# Nanobody substitutions at a helical site on an anti-sigma factor antagonist

An arginine, with a lysine as its neighbor, marks one edge of a largely helical site on an anti-sigma factor antagonist family protein from unclassified *Candidatus* Sulfopaludibacter. The binder is a 118-residue nanobody. Every structure here is computed, and every effect comes from comparing predicted interfaces rather than from measurement.

Target sequence, possibly a single domain: MSNTTITRKDHQAIVQPAGDVVAAQVPELRSALRGAIAEGAREMTLDFSRVRMVDSTGLGLLISAHNSVRKAGGCLSVIHASREILELFQSMRIHQHFSVAGDPAEER

Starting nanobody: QVQLVESGGGLVQPGGSLRLSCAASGFTFSKYFMNWYRQVPGQGLEWVTSIDPDGSTYYADSVKGRFTVSRDNPKSTVSLQMNSLKPEDTGVYYCMADNWDEEDFEHWGQGTQVTVSS

Modelled complex:
Amino acid sequence: MSNTTITRKDHQAIVQPAGDVVAAQVPELRSALRGAIAEGAREMTLDFSRVRMVDSTGLGLLISAHNSVRKAGGCLSVIHASREILELFQSMRIHQHFSVAGDPAEER
Amino acid sequence: QVQLVESGGGLVQPGGSLRLSCAASGFTFSKYFMNWYRQVPGQGLEWVTSIDPDGSTYYADSVKGRFTVSRDNPKSTVSLQMNSLKPEDTGVYYCMADNWDEEDFEHWGQGTQVTVSS
């Protein structure tokens, strides 16, 4: 039922994956992100409200997206990350490369 | 013609080390992000590590502290030093170059086999 959603406004893009960021979903998500950057998005926000899991292929995609946005002069951030994803990203020191935030309820 | 050629794979005992190399030609290597992926039997394709043009590195949690990626832009090569190898590291290792600014945005090598077995 749900697909990746993209909300574009000038240089901003909010991209909400329809579910987990895992190998099966990577091609669709990559296409969406590349399209937004090509159309001029420079402030890219990934809304992880529907994301419970990020596998290793998904991590690679996120690194590629971060690098591509940064090369274009912009920034990438993640919001609404679950506690498990926040802990994963912190243990890998990914937060040193791009902003990752959870919901206040997930952080208690 | 774009080419990525991996080398250095082989059979190694658990705890051993291997150094993979990927030689690139046919594109402006210094502008591309370089990546290692592996296809582990039964698990599909798994991202292992990336290195950007200025040398910043990224590692999957499963290899962090054991693997080291590096690049030599003048020689158009990327290398992967793999230490403390485990049977779970067995797979075909692919070199991949990406630059999302290009229409032909990613290039893949043909892979090199790494087998970790006693």
């Amino acid at each position: 039922m749900s697909n990746t959603t993209i909300t574009r406004k000038d240089h901003q893009a909010i991209v909400q994956p329809a579910g987990d960021v895992v190998a099966a979903q990577v091609p669709e998500l990559r296409s969406a992100l590349r399209g937004a950057i090509a159309e001029g998005a420079r402030e890219m926000t990934l809304d992880f409200s529907r994301v419970r899991m990020v596998d290793s292929t998904g991590l690679g995609l996120l690194i590629s997206a971060h690098n591509s946005v940064r090369k274009a002069g912009g920034c990438l951030s993640v919001i609404h990350a679950s506690r498990e994803i926040l802990e994963l990203f912190q243990s890998m020191r990914i937060h040193q490369h791009f902003s990752v935030a959870g919901d206040p309820a997930e952080e208690r | 013609q774009v080419q990525l050629v991996e080398s250095g794979g082989g059979l190694v005992q658990p705890g051993g080390s291997l150094r993979l190399s990927c030689a690139a030609s046919g594109f402006t290597f210094s502008k591309y992000f370089m990546n290692w992926y592996r296809q582990v039997p039964g698990q599909g394709l798994e991202w292992v590590t990336s290195i950007d043009p200025d040398g910043s590195t990224y590692y999957a949690d499963s290899v962090k502290g054991r693997f080291t990626v590096s690049r030599d832009n003048p020689k158009s090569t990327v290398s992967l030093q793999m230490n403390s190898l485990k049977p779970e590291d067995t797979g075909v290792y692919y070199c991949m170059a990406d630059n999302w600014d290009e229409e032909d945005f990613e290039h893949w090598g043909q892979g090199t086999q790494v087998t970790v077995s006693s």

Numbering is sequential along each chain and follows no antibody scheme. Each mutant is built on and compared with the reference, the best design up to that point. Substitutions are always in the binder.

## CDR loops against the target helices

The first mutant carries N35Y in CDR1, where the asparagine has no steady contact with the target. It ranks far worse, and the model cannot place it with confidence. Lost contacts do not explain this, but there may be too little room for a tyrosine ring.

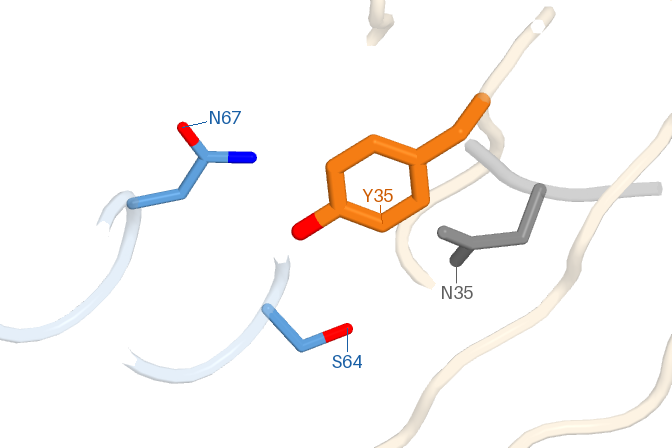
N35Y near target S64 and N67, with the old side chain in gray, the new one in orange and target residues in blue. Each close-up shows one of several predicted models, with close polar atoms joined by dashes; the description keeps to bonds found in a majority of the models.

D101R and F105R alter CDR3 together. D101 forms a salt bridge with target K71, and F105 lies against target R30 and R34. The pair is predicted to diminish binding, and the pose becomes uncertain. Both substitutions bring positive charge toward basic residues, so repulsion is plausible, though neither is tested alone.

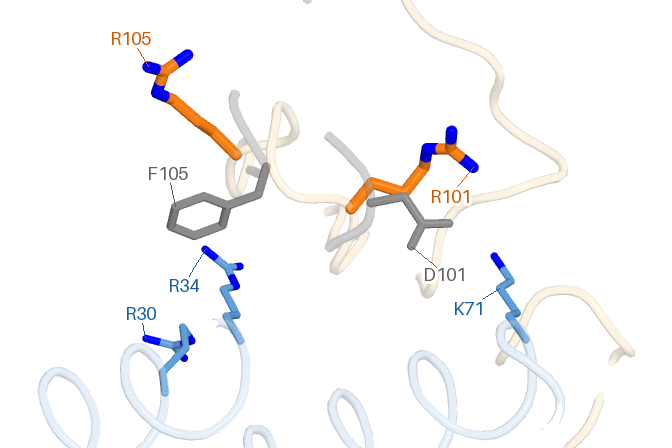
D101R and F105R with target R30, R34 and K71.

W100Q replaces the CDR3 tryptophan that nestles among target R30, L33, R34, I37, L61, S64, A65 and S68. This mutant is a far poorer predicted binder, with no reliable pose. Glutamine probably cannot fill a hollow between helices whose aliphatic side chains suit a broad, mostly nonpolar ring.

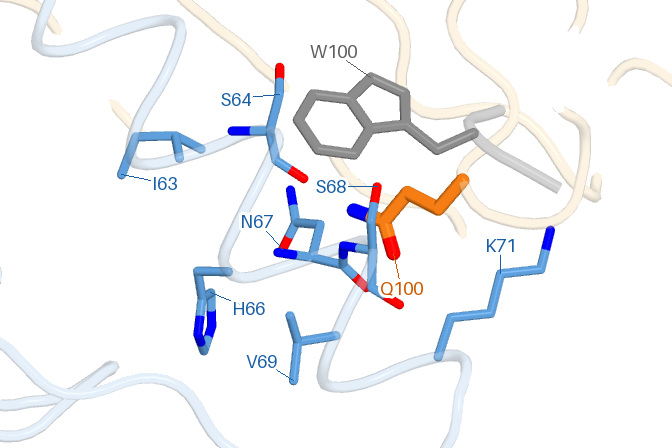
W100Q laid onto the earlier design's pose, with target I63, S64, H66, N67, S68, V69 and K71.

F33W enlarges a CDR1 ring that rests on target N67, while N99T shortens a CDR3 residue that hydrogen-bonds to target K71. Together they underperform badly in silico and leave the placement unresolved. Crowding at position 33, loss of the bond at 99, or both could be responsible.

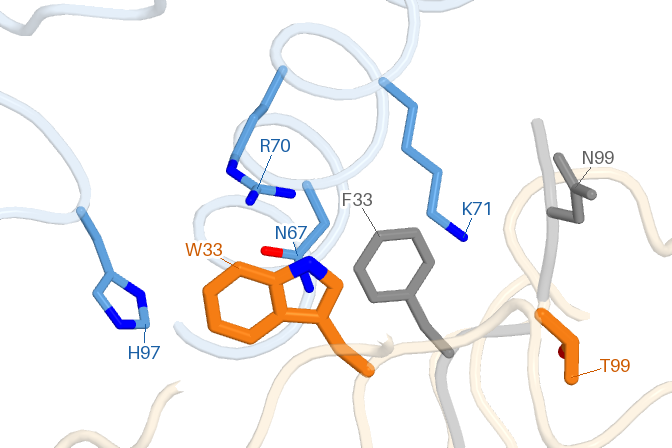
F33W and N99T with target N67, R70, K71 and H97.

D101T removes the acid that pairs with target K71. Predicted binding is essentially unchanged, and the reference stays. Threonine only grazes target S68 and A72, while binder N99 loses its bond to target K71 and binder F105 its packing on target R30. The salt bridge appears dispensable, perhaps because water competes well for such charges.

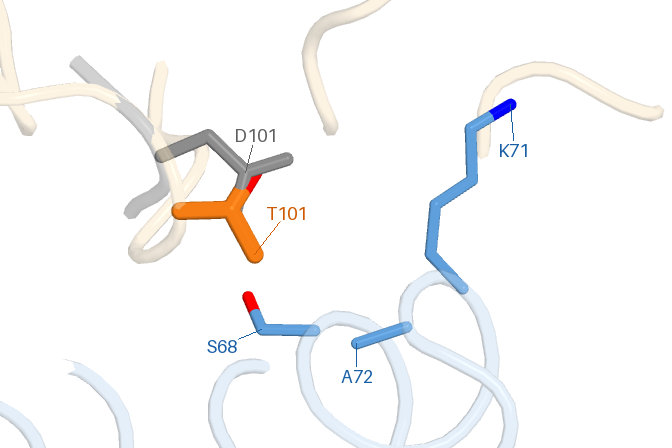
D101T with target S68, K71 and A72.

Y58R is combined with D101G, which again removes the bridge to target K71. In CDR2, Y58 packs against target I63, H66 and H97 and hydrogen-bonds to target N67. The mutant ranks far worse and has no dependable pose. Since threonine is tolerated at 101, suspicion falls on the lost ring, although glycine could also loosen CDR3.

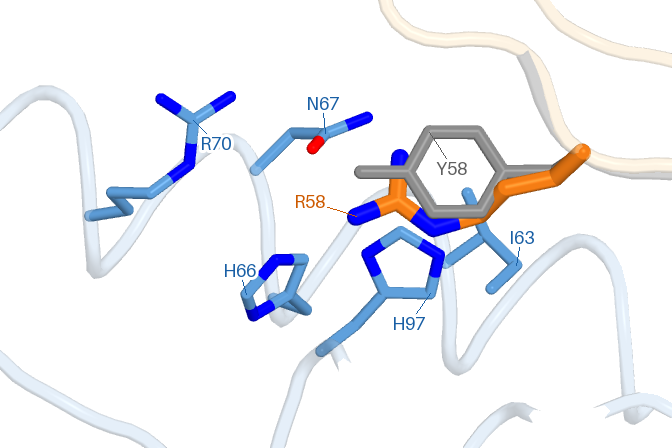
Y58R laid onto the earlier design's pose, with target I63, H66, N67, R70 and H97.

## The surface around target I63 and N67, and the CDR3 flank

F33Q exchanges the phenylalanine on target N67 for an amide. The substitution is predicted to boost binding, and this mutant becomes the reference. Q33 hydrogen-bonds to target S64. A flexible polar side chain probably suits this serine and asparagine patch better than an aromatic ring does.

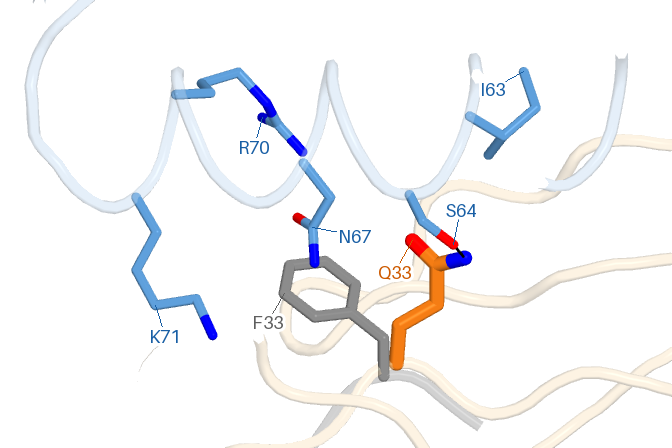
F33Q with target I63, S64, N67, R70 and K71.

Y58I replaces a tyrosine that, in this reference, packs on target I63 and H97. The result is a poorer predicted binder. Isoleucine keeps those neighbors and adds target I94, but binder D61 loses contact with target M92. Hydrophobicity alone seems insufficient here, perhaps because a branched chain lacks tyrosine's flat face and hydroxyl.

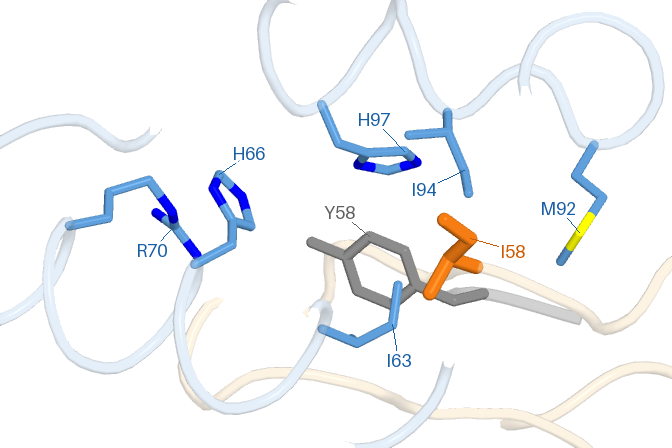
Y58I with target I63, H66, R70, M92, I94 and H97.

D52S and Y58G trim CDR2, removing a salt bridge to target R70 and the ring on target I63 and H97. The mutant underperforms by a wide margin in silico, and no convincing pose emerges. Glycine presumably leaves the tyrosine's patch uncovered, but this pair cannot separate the two effects.

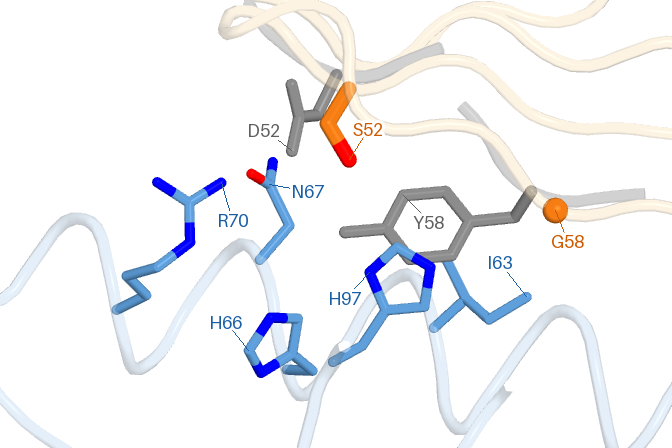
Y58G and D52S with target I63, H66, N67, R70 and H97.

Y59Q changes a CDR2 residue that just brushes target M92, and F105T removes the ring on target R30 and R34. This combination ranks worse. Q59 makes no steady contact, T105 scarcely reaches target R30, and the pose shifts. Binder Y58 gains packing on target N67 and binder D98 a salt bridge to target R30, but binder L45, W47 and N99 lose contacts with target T57, G60 and K71, respectively. The ring at 105 may help hold the orientation, though Y59Q could contribute.

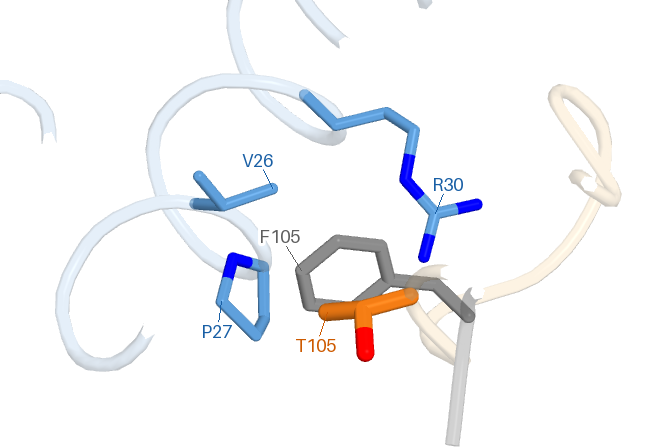
F105T, with the old binder laid onto the new pose, beside target V26, P27 and R30.

Y58F removes the hydroxyl from the ring on target I63 and H97, while N99Y replaces the amide bonded to target K71. Predicted binding is greatly diminished, and the model settles on no trustworthy arrangement. The bulk at 99 may be the larger disturbance, but a role for the hydroxyl cannot be excluded.

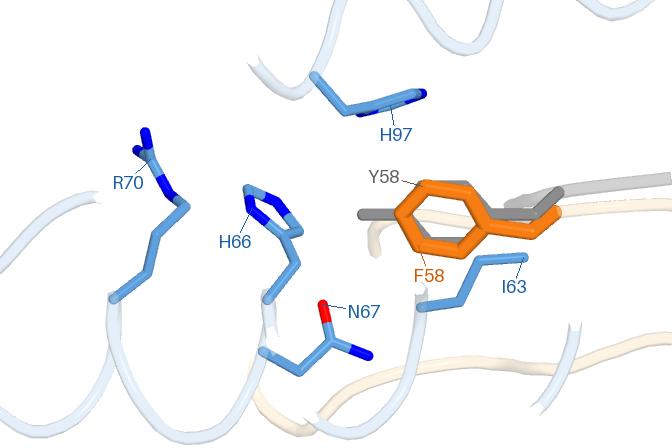
Y58F with target I63, H66, N67, R70 and H97.

Y59P and E103M alter residues that only skim target M92 and R34, respectively. The mutant ranks far worse, and its position is undetermined. Such marginal contacts explain little. Proline may distort the strand next to binder Y58, and methionine removes a negative charge near a basic patch.

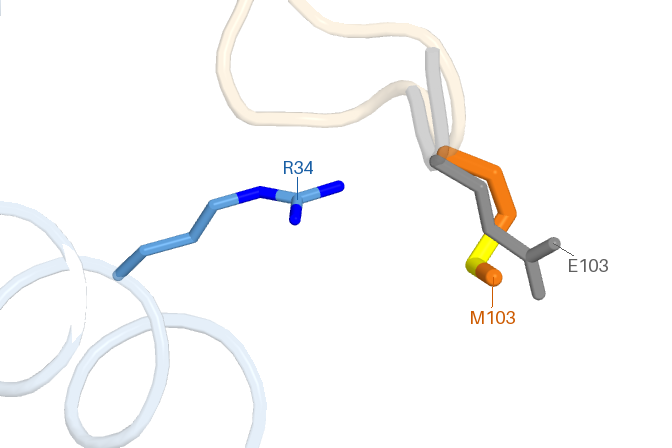
E103M with target R34.

## CDR3 and CDR2 at the basic patches

F105D puts an acid in place of the ring against target R30 and R34. It is a much poorer predicted binder and cannot be confidently positioned. Opposite charge evidently does not suffice: these arginines seem to favor an aromatic face, which can lie along their aliphatic stems and flat guanidinium groups.

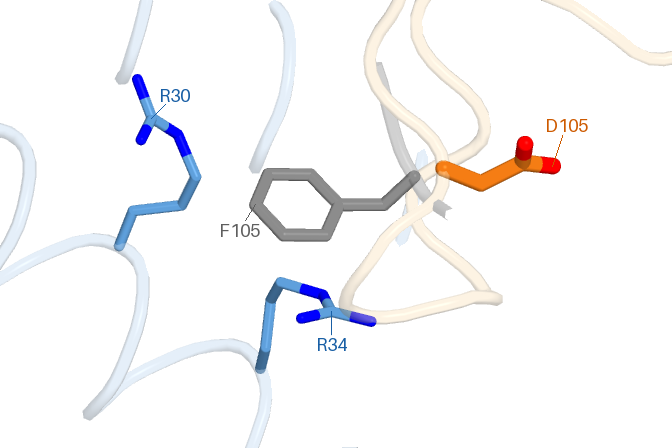
F105D laid onto the earlier design's pose, with target R30 and R34.

D98E lengthens a CDR3 acid that hydrogen-bonds to target S64. This mutant outperforms the reference in silico and replaces it. E98 bonds to the same serine, so no new partner accounts for the gain. The extra methylene may allow a more relaxed geometry.

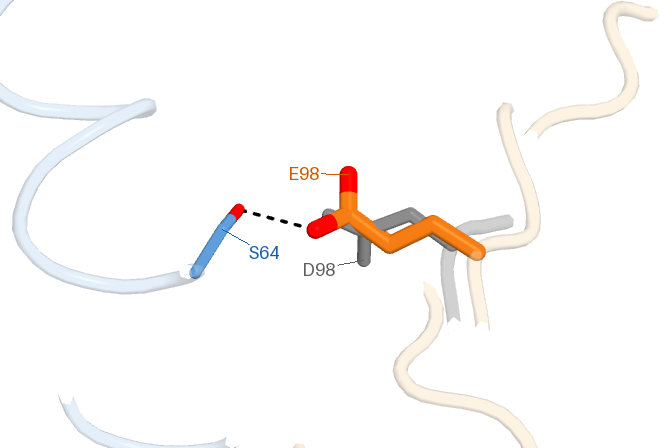
D98E with target S64.

S50F enlarges a CDR2 residue that lightly touches target I63. It comes with Y58S, removing a tyrosine that now packs on target I63, H66, N67 and H97 and hydrogen-bonds to H66 and N67. The pair ranks far worse, without a credible pose. A ring at 50 apparently cannot make up for the one lost at 58, and may itself crowd the interface.

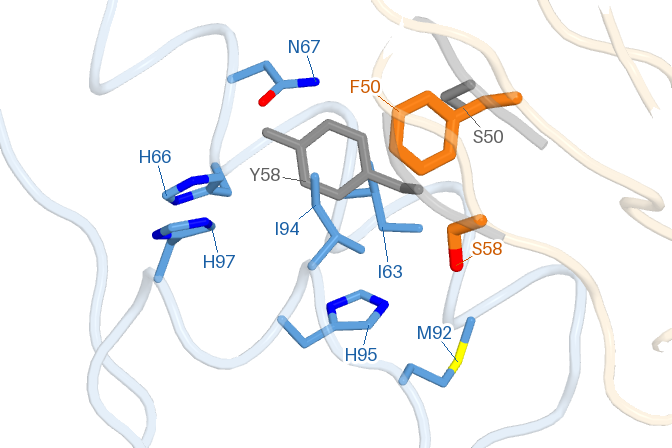
Y58S and S50F with target I63, H66, N67, M92, I94, H95 and H97.

P53D and S56E add acids to CDR2, where the proline has no steady contact and the serine barely reaches target R70. They are predicted to boost binding, and both enter the reference. D53 forms a salt bridge with target R70 and packs on target K71, while E56 rests on target H97. Binder K64 gains a hydrogen bond to the backbone of target M92, and binder Q33 loses its bond to target S64. Charge complementarity is a likely reason, though the credit cannot be divided.

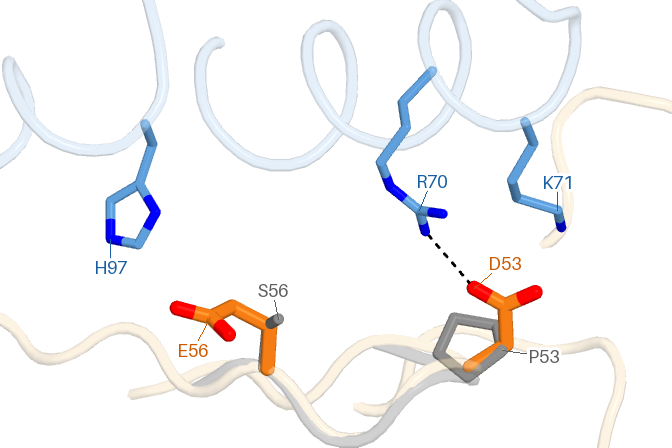
P53D and S56E with target R70, K71 and H97.

D52Q neutralizes an acid that packs on target N67 and pairs with target R70, and W100D removes the tryptophan from its hollow. The mutant underperforms severely in silico. Q52 stays on target N67 and bonds to the backbone of target I63. D100 forms a salt bridge with target R34 and a hydrogen bond with target S68, but leaves target L33, I37 and L61 untouched. Binder D53 and E98 gain polar contacts, while binder Q33, E46 and Y58 lose some packing. As with W100Q, polar groups seem a poor substitute for buried ring surface.

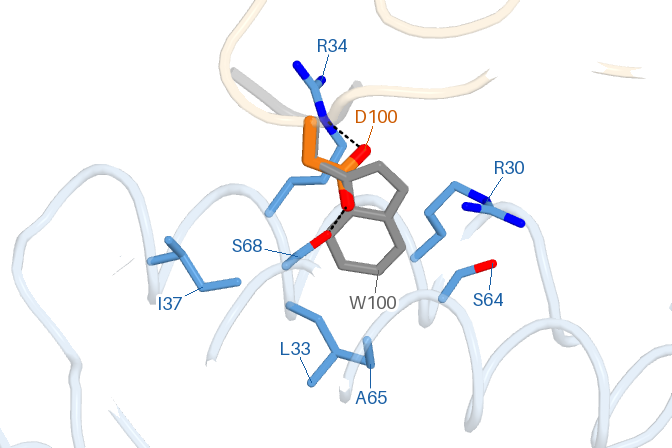
W100D with target R30, L33, R34, I37, S64, A65 and S68.

E98S shortens the residue bonded to target S64, and E103Y replaces an acid at the fringe of target R34. Together they give a far poorer predicted binder. Both new side chains only graze those partners. Binder Q33 regains its bond to target S64, but binder D52 and D53 lose their bridges to target R70, and binder E46 leaves target S56. Removing two acids may weaken attraction to this basic face and unsettle distant contacts.

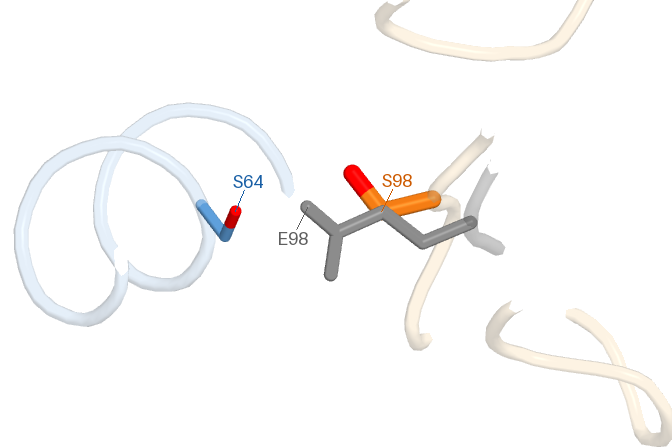
E98S with target S64.

D52S removes the acid that contacts target N67 and R70, while F105Y adds a hydroxyl to the ring on target R30 and R34. The mutant ranks better and becomes the reference. Y105 keeps both arginine contacts, and S52 only brushes its predecessor's partners. Binder D53 loses its contacts with target R70 and K71, and binder Q33 its packing on target N67. These contacts do not explain the gain, and neither substitution is isolated. The tolerance of serine here does suggest that Y58G drives the earlier loss with D52S, although the background differs.

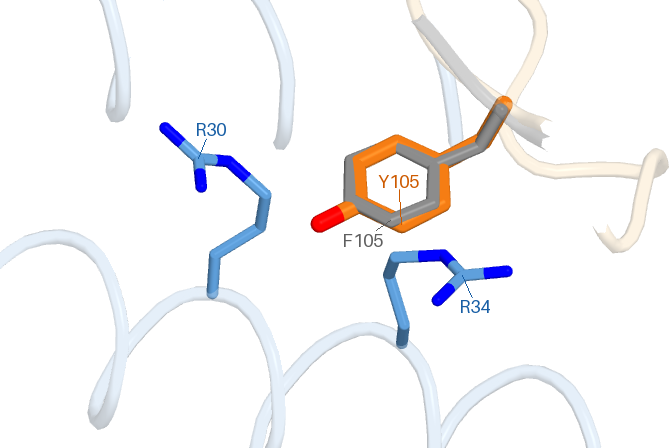
F105Y with target R30 and R34.

## The assembled interface

This last mutant is the best overall. It carries F33Q, D52S, P53D, S56E, D98E and F105Y, ranks far better than the starting nanobody, and has a confidently predicted interface.

Final nanobody: QVQLVESGGGLVQPGGSLRLSCAASGFTFSKYQMNWYRQVPGQGLEWVTSISDDGETYYADSVKGRFTVSRDNPKSTVSLQMNSLKPEDTGVYYCMAENWDEEDYEHWGQGTQVTVSS

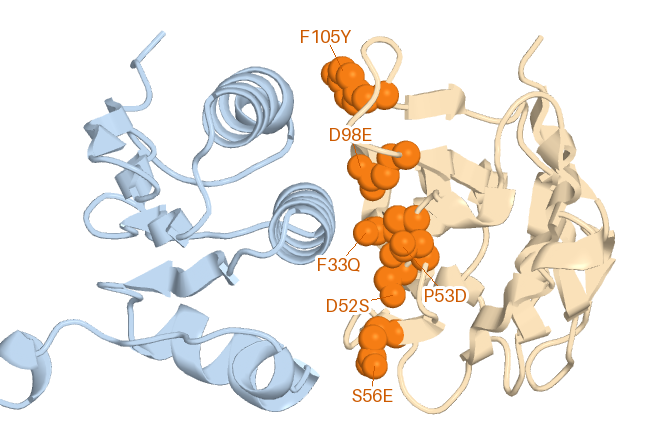
The final complex, with the target in pale blue, the binder in pale orange and side chains that differ from the start as orange spheres.

The predictions favor aromatic anchors in the binder: W100 in the hollow lined by target L33, I37 and L61, Y58 across target I63, H66, N67 and H97, and tyrosine or phenylalanine at 105 against target R30 and R34. Binder W47 covers target L59, G60, I63 and M92 and, like binder L45, makes a backbone hydrogen bond, though neither position is varied.

Between the anchors, the models favor polar side chains: glutamine at binder position 33, finally bonded to target N67, and glutamate at 98, bonded to target S64. Binder N99, which bonds to target K71, is replaced only in pairs, both unfavorable. An acidic CDR2 appears to suit target R70, with binder D54 providing the final salt bridge, while the bridges from positions 52 and 101 look expendable.

The predictions argue against trading the anchor rings for small, aliphatic or charged residues, even when a salt bridge is on offer, and against a bulky ring at binder position 35. With less certainty, since the evidence comes from paired substitutions, they also disfavor added bulk at 33, 50 or 99, proline at 59, and positive charge facing the target's basic patches.